Engineer: The target is ribosomal RNA large subunit methyltransferase H from a Bacteroidales bacterium: MNIVLLCMGKTQMPYLKEGIHDYEKRLKHYVRFARIELPDLKNTASTPIPSIKEKEGKQLLKQVKSGDHLILFDERGSTYTSKQMSFQIEQHLQKGTKRLVFAIGGAYGFSEEIKNRAQETWSLSSLTFPHQLVRLLCIEQIYRCFTIIKRENYHHE

The starting antibody Fv, numbered sequentially along each chain, is: VH: QVQLVQSGAEVKKPGASVKVSCRASGYDFGYSIFSWVRQAPGQGLEWMGWILPLFSIPDYSQKLQGRVTMTTDTSTNTVYMELRTLQSDDTAVYYCARAGDIFASDSDEDPMNVWGQGTTVTVSS VL: DVVMTQSPLSLPVTLGQPASISCRSSQSLVSSSGNTRLNWFQQGPGQSPRRLIYKASNRASGVPDRFSGSGSGTDFTLKISRVEAEDVGVYYCMQDLEMKMTFGGGTKVEIK

Backbone model:
């Protein structure tokens, strides 16, 4: 199974880049992982918010293949504990999902088009995090899920 | 039972530094977000910043950027706030508060619902 | 930075009567997911603050139902339907959009 973290916009803060690379390295020990950061849209100052969301959604969808299982990270998504989230990821491993794609939208959230394509929407927290910090949180949570799966398999000997 | 217990009152001279501790119990410390808020005598609440122990990532208010440092000690579940180059207008009660955690947990605890008892810092010549 | 403006600064009230406190933000507090990131806090005399309302209208655990919050975007109101003696203190609105926290200047509620 390949896991893809798909981000709308570039990570700019040095400490976030360092943290993200650290957790990517840890996660790649457990699973094939790639992070794709799409460029920010140009000339958005005069563009209505619904149009920004639509354009961002189309950019995100270009990276999503027809067979992908797409999960959106959004504050209004399903709330899971780390154990519940690890169970969901383990189900994908067991049923042979080829690509599991997690998407993080831009500042204005997701368009209806990408919401309709997604199979699921997950929430990390009820808190509103700085946008670029969410990327590090997502990778850490995915990594945490694999550590939980490994510990559970160890205890089942 | 969840608690935040702060260090005792301090008296400092202008130009000195102060380091206030906040010990957390009843939490998953690494995943908690801790905020520092101060209140000058007769004044309102002023947010100073927060820290997430898991990544050792702080974020400070723009006003205090460069004078404040927040750190953690995971072995004692303690958050520290250090304010340098103290002036008389830094005289305040300093509160720590749990701003929440980084997960959408099924906790009965609301974000910022738990505050420490406060630490009075007096800066006088 | 977001600026939070409260009114009135002082609110003398009669026991058993309603009270209303206004808060205005310099920008919208609606997150990308549509949640409004506005909180209300109460600080009694000599006490640490406690949260009353989160996400503009949700009462925190243990907060009496005489407290209610309303509003969206930039204009918010905290209402106390029937003021009790224990309600004295200073009330603060606070925004926490993107974890950057800004408090209003406070409204002192006191019994006439």

Analyst: All structures and binding outcomes here are computed, and none has been checked by experiment.

Engineer: What does the first trial, heavy I33V in CDR-H1, do?

Analyst: Predicted binding is greatly improved, making this the best design so far. Isoleucine rests against target F129, whereas the shorter valine has no lasting contact. The pose shifts, and heavy D101 loses its backbone hydrogen bond to target S125. These losses don't explain the gain, though a smaller side chain may let the antibody settle differently.

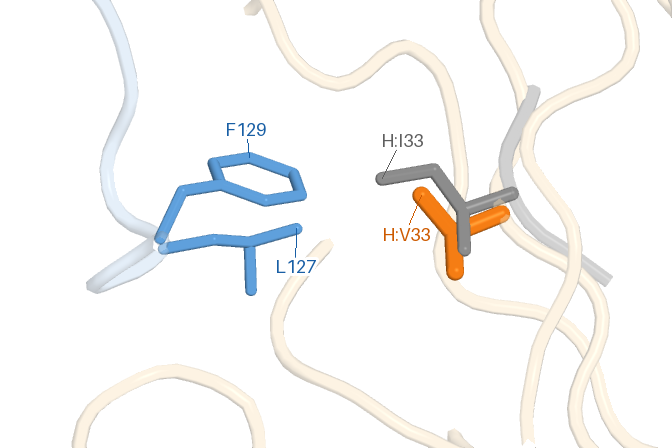
Heavy I33V near target L127 and F129, with the old side chain gray, the new one orange and target residues blue. Each close-up shows one of several predicted models, with close polar atoms joined by dashes; a bond that most other predictions lack is treated as absent in the text.

Engineer: Building on that, what about heavy Y31R with light N35Y?

Analyst: The calculation favors the pair, and both changes are kept. Neither old residue holds a contact in the shifted pose. Heavy R31 now grazes target S82, while the light Y35 ring lies against target E75 and R76. The pose moves again, bringing heavy V33 onto target L127 and giving heavy A104 a backbone hydrogen bond with target L124. Either change could be responsible.

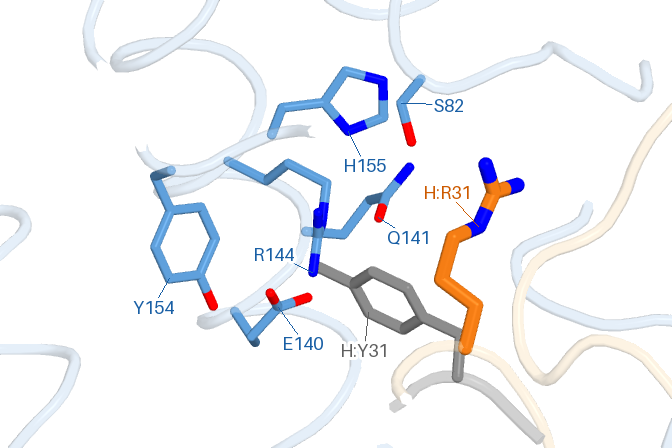
Heavy Y31R near target S82, E140 and R144.

Engineer: And heavy G100W/F103W/S105L in CDR-H3?

Analyst: This is expected to be a much weaker binder, so it is dropped. Beforehand, heavy F103 sits against target L124 and Q141, with heavy G100 and S105 just reaching the surface. The variant cannot be placed reliably. Enlarging all three side chains may overcrowd the loop.

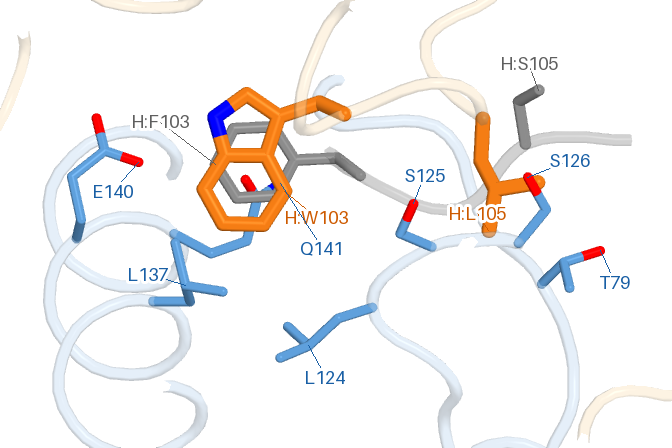
Heavy F103W/S105L near target T79, L124 and Q141.

Engineer: How does heavy D101E/I102L/A104S fare in the same loop?

Analyst: Predicted binding is improved, and this becomes the best design so far. Heavy L102 keeps isoleucine's contact with target F129 and adds L137, a hydrophobic pairing that suits leucine, although the backbone bond to target S125 goes. Heavy E101, like the aspartate, only skims the target. Heavy S104 loses alanine's backbone bond with target L124, but heavy F103 takes it over and also reaches target M85. The loop seems better seated, though no single change can be credited.

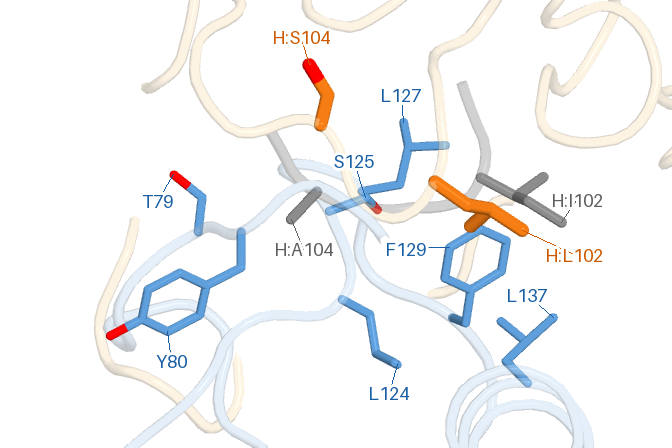
Heavy I102L/A104S near target T79, L124, F129 and L137.

Engineer: What happens with heavy L102R/F103L?

Analyst: The calculation disfavors it, and it is set aside. Heavy R102 gives up target F129 and L137, while heavy L103 loses the ring's contacts with target M85, L124 and Q141, along with the backbone bond. A new salt bridge from heavy R31 to target E140 evidently doesn't compensate. A charged side chain probably suits this hydrophobic patch poorly.

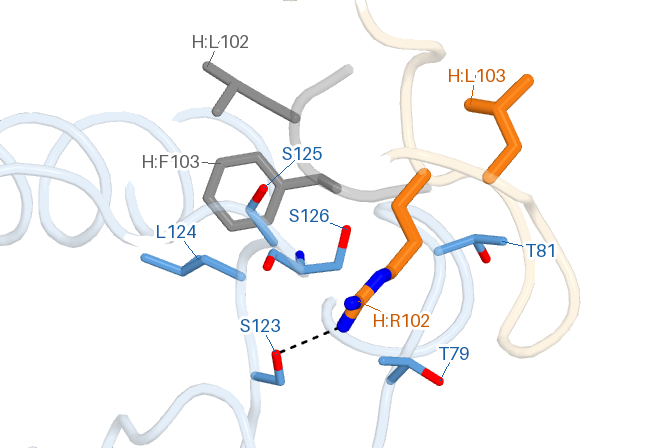
Heavy L102R/F103L near target S123, L124 and S125, with the old binder laid onto the new pose.

Engineer: What about heavy L102F with light S31T?

Analyst: Predicted binding is essentially unchanged, so neither is adopted. Heavy F102 covers target F129 and L137 as leucine does, and adds L124. Light T31 retains a hydroxyl and the hydrogen bond to target E75. Both preserve the original chemistry, which may be why they are tolerated.

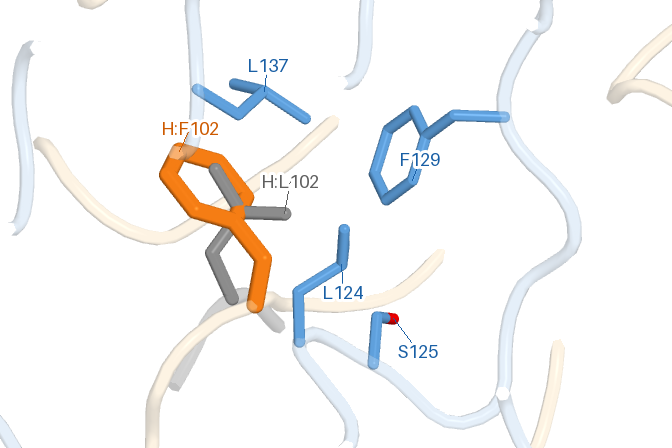
Heavy L102F near target L124, F129 and L137.

Engineer: And heavy E101Y with light M99F?

Analyst: Predicted binding is reduced, and the pair is discarded. Heavy Y101 gains a backbone hydrogen bond to target S125. In CDR-L3, light F99 keeps methionine's contacts with target L127 and F129 and its backbone bond with T128. The contacts leave the decline unexplained.

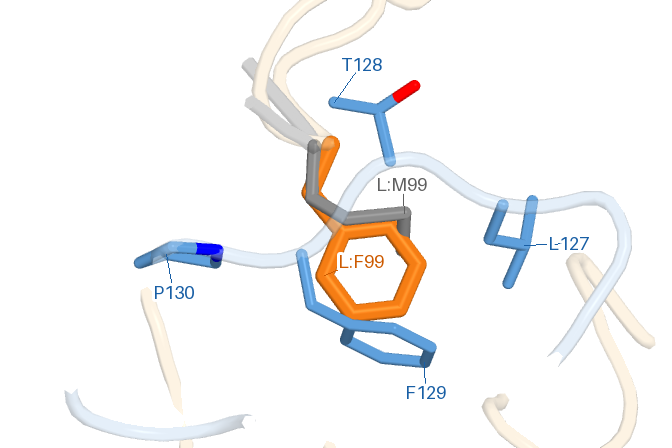
Light M99F near target L127, T128 and F129.

Engineer: Does heavy G30S make a difference?

Analyst: The calculation is about neutral on it, so glycine stays. Neither residue at this CDR-H1 position engages the target, which fits the result.

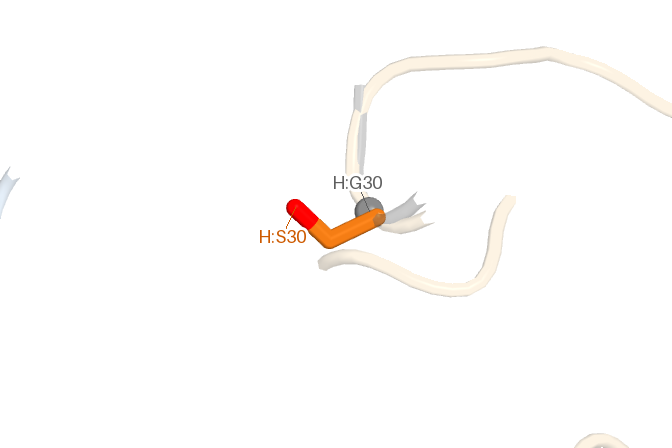
Heavy G30S, with no target residue close enough to draw.

Engineer: How about heavy L52S/S104G?

Analyst: It is strongly disfavored by the calculation and is not kept. In CDR-H2, heavy S52 loses leucine's faint contact with target L137. Heavy G104, like serine, only brushes the surface. Elsewhere, heavy V33 leaves target F129, and heavy F103 loses target M85 and its backbone bond with L124, while new bonds form to target S125. Leucine may support neighboring side chains, or glycine may loosen CDR-H3.

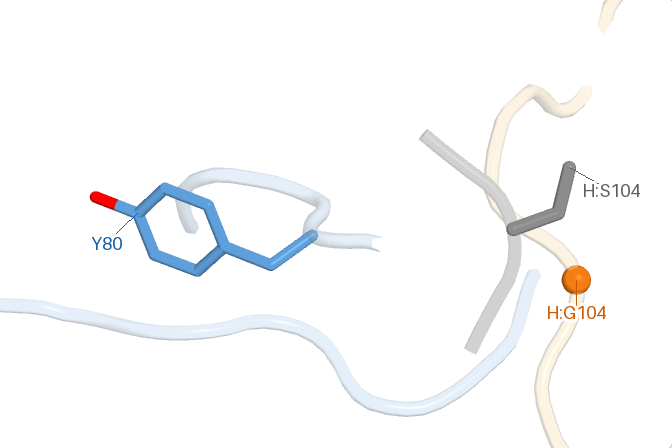
Heavy S104G near target Y80.

Engineer: What comes of heavy L54Y/L102S?

Analyst: Predicted binding is sharply reduced, so both leucines stay. Heavy L54 lies against target E140, and heavy L102 against target F129 and L137. The variant has no dependable pose to compare. Serine probably leaves the hydrophobic patch uncovered, although the bulkier tyrosine could also contribute.

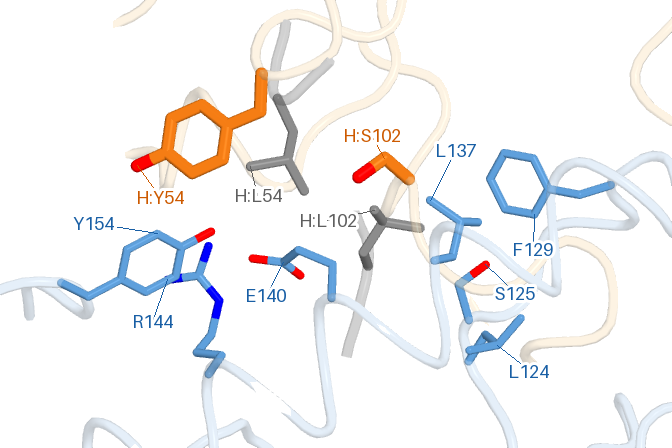
Heavy L54Y/L102S near target F129, L137 and E140, with the variant laid onto the earlier design's pose.

Engineer: What does heavy V33M do alone?

Analyst: It is expected to be a weaker binder, and valine remains. Valine by now touches both target L127 and F129, whereas methionine touches only F129. Since isoleucine also fares worse than valine, this site seems to prefer a compact side chain.

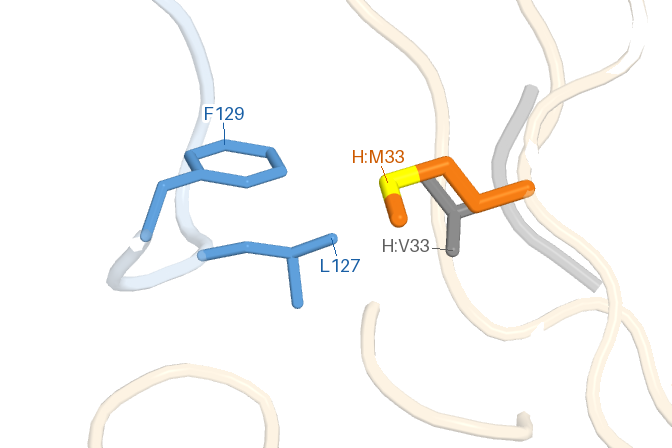
Heavy V33M near target L127 and F129.

Engineer: And the reversal, light Y35N?

Analyst: Predicted binding holds about steady, and tyrosine is retained. Asparagine replaces the ring's packing with hydrogen bonds to the same target residues, E75 and R76. This charged loop apparently accepts either, so the tyrosine looks dispensable in this design.

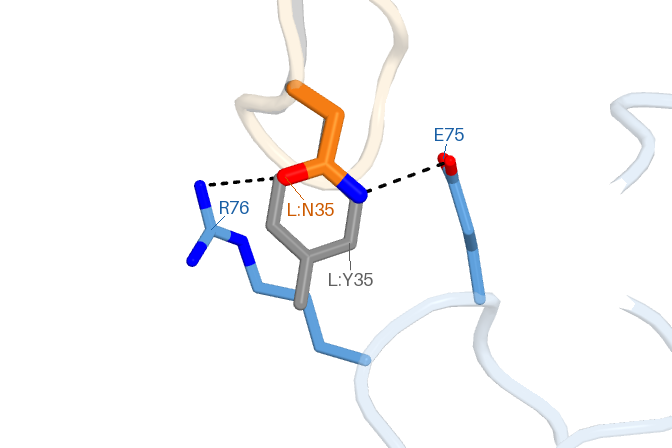
Light Y35N near target E75 and R76.

Engineer: Where does heavy I57L/S105A/D110S lead?

Analyst: It is expected to be a stronger binder and becomes the best design so far. In CDR-H2, heavy L57 keeps isoleucine's contact with target Y15 and also reaches L133. Heavy A105 remains marginal, like the serine, and heavy S110 gives up aspartate's hydrogen bond to target S126. Heavy E101 gains a backbone bond to target S125. Wider hydrophobic coverage may help, but the changes aren't separated.

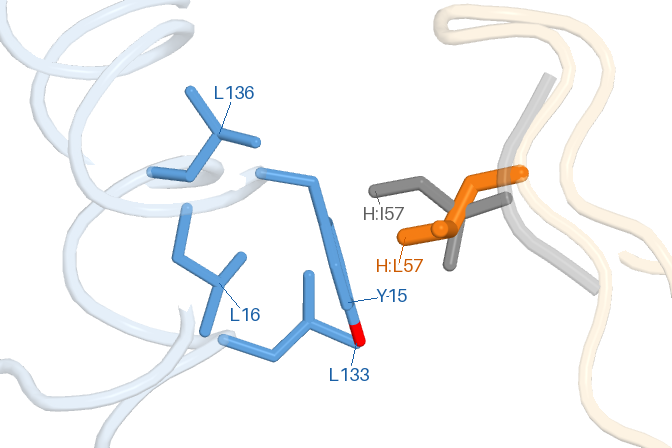
Heavy I57L near target Y15 and L133.

Engineer: On that design, what about heavy V33M/E109D?

Analyst: Predicted binding is reduced, and neither change is carried forward. Methionine keeps both target L127 and F129 this time, and heavy D109 trades glutamate's packing on target S126 for a backbone hydrogen bond. However, heavy W50 leaves target L133, and light E98 loses its backbone bond with target T128. Methionine's earlier result makes it a suspect, without clearing the aspartate.

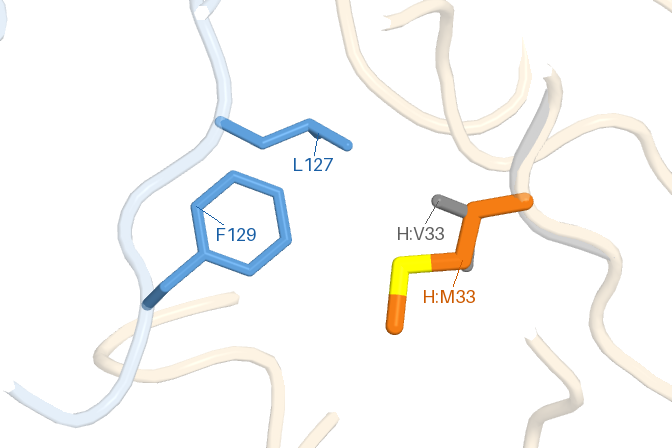
Heavy V33M near target L127 and F129.

Engineer: And heavy E101I/L102S/P111G?

Analyst: The calculation heavily disfavors it, so it is dropped. Heavy I101 takes over target F129 and L137, while heavy S102 merely grazes target L124. The backbone bonds from heavy 101 to target S125 and heavy F103 to target L124 disappear. Heavy G111 skims target L127 as proline does, but may make the loop too flexible. Covering the patch from another position appears insufficient.

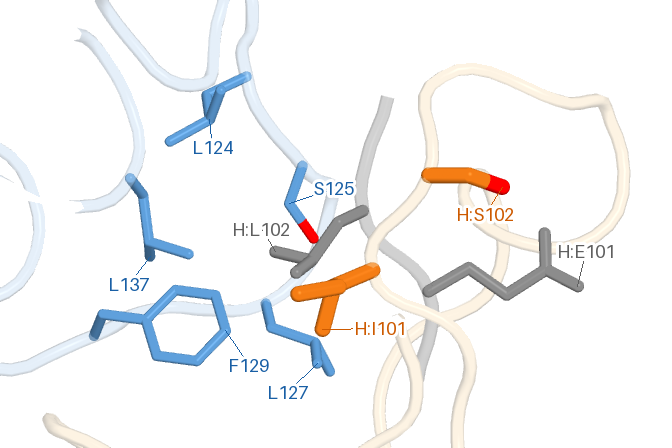
Heavy E101I/L102S near target L124, F129 and L137.

Engineer: Which design is best overall?

Analyst: The one from the heavy I57L/S105A/D110S trial. It carries heavy Y31R/I33V/I57L/D101E/I102L/A104S/S105A/D110S and light N35Y, with a confidently modelled interface and greatly improved predicted binding over the start.

Its sequence is: VH: QVQLVQSGAEVKKPGASVKVSCRASGYDFGRSVFSWVRQAPGQGLEWMGWILPLFSLPDYSQKLQGRVTMTTDTSTNTVYMELRTLQSDDTAVYYCARAGELFSADSDESPMNVWGQGTTVTVSS VL: DVVMTQSPLSLPVTLGQPASISCRSSQSLVSSSGYTRLNWFQQGPGQSPRRLIYKASNRASGVPDRFSGSGSGTDFTLKISRVEAEDVGVYYCMQDLEMKMTFGGGTKVEIK

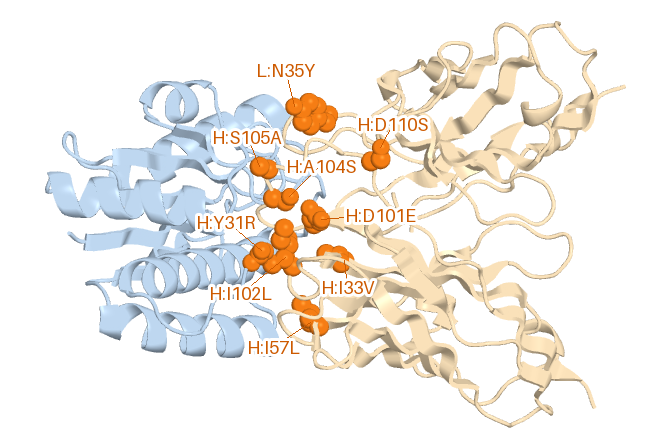
The final complex, with the target pale blue, the binder pale orange and side chains that differ from the start as orange spheres.

Engineer: What does this target want from a binder?

Analyst: The predictions favor well-fitted hydrophobic side chains: compact valine at heavy 33 against target L127 and F129, leucine or phenylalanine at heavy 102 against F129 and L137, and phenylalanine at heavy 103 against M85 and L124. Heavy W50, F55 and L57 cover the helical surface around target Y15, Y23, L133 and L136, though heavy W50 and F55 are never varied.

Around that core, the models favor polar partners for target D74 and E75, supplied by light S31, S33 and R37. Backbone hydrogen bonds link heavy F103 to target L124, and light E98 and M99 to target T128.

The calculation argues against larger residues at heavy 33. With less certainty, because the changes come in groups, it also disfavors polar or charged residues at heavy 102, replacing heavy F103, and adding several bulky residues or a new glycine to CDR-H3.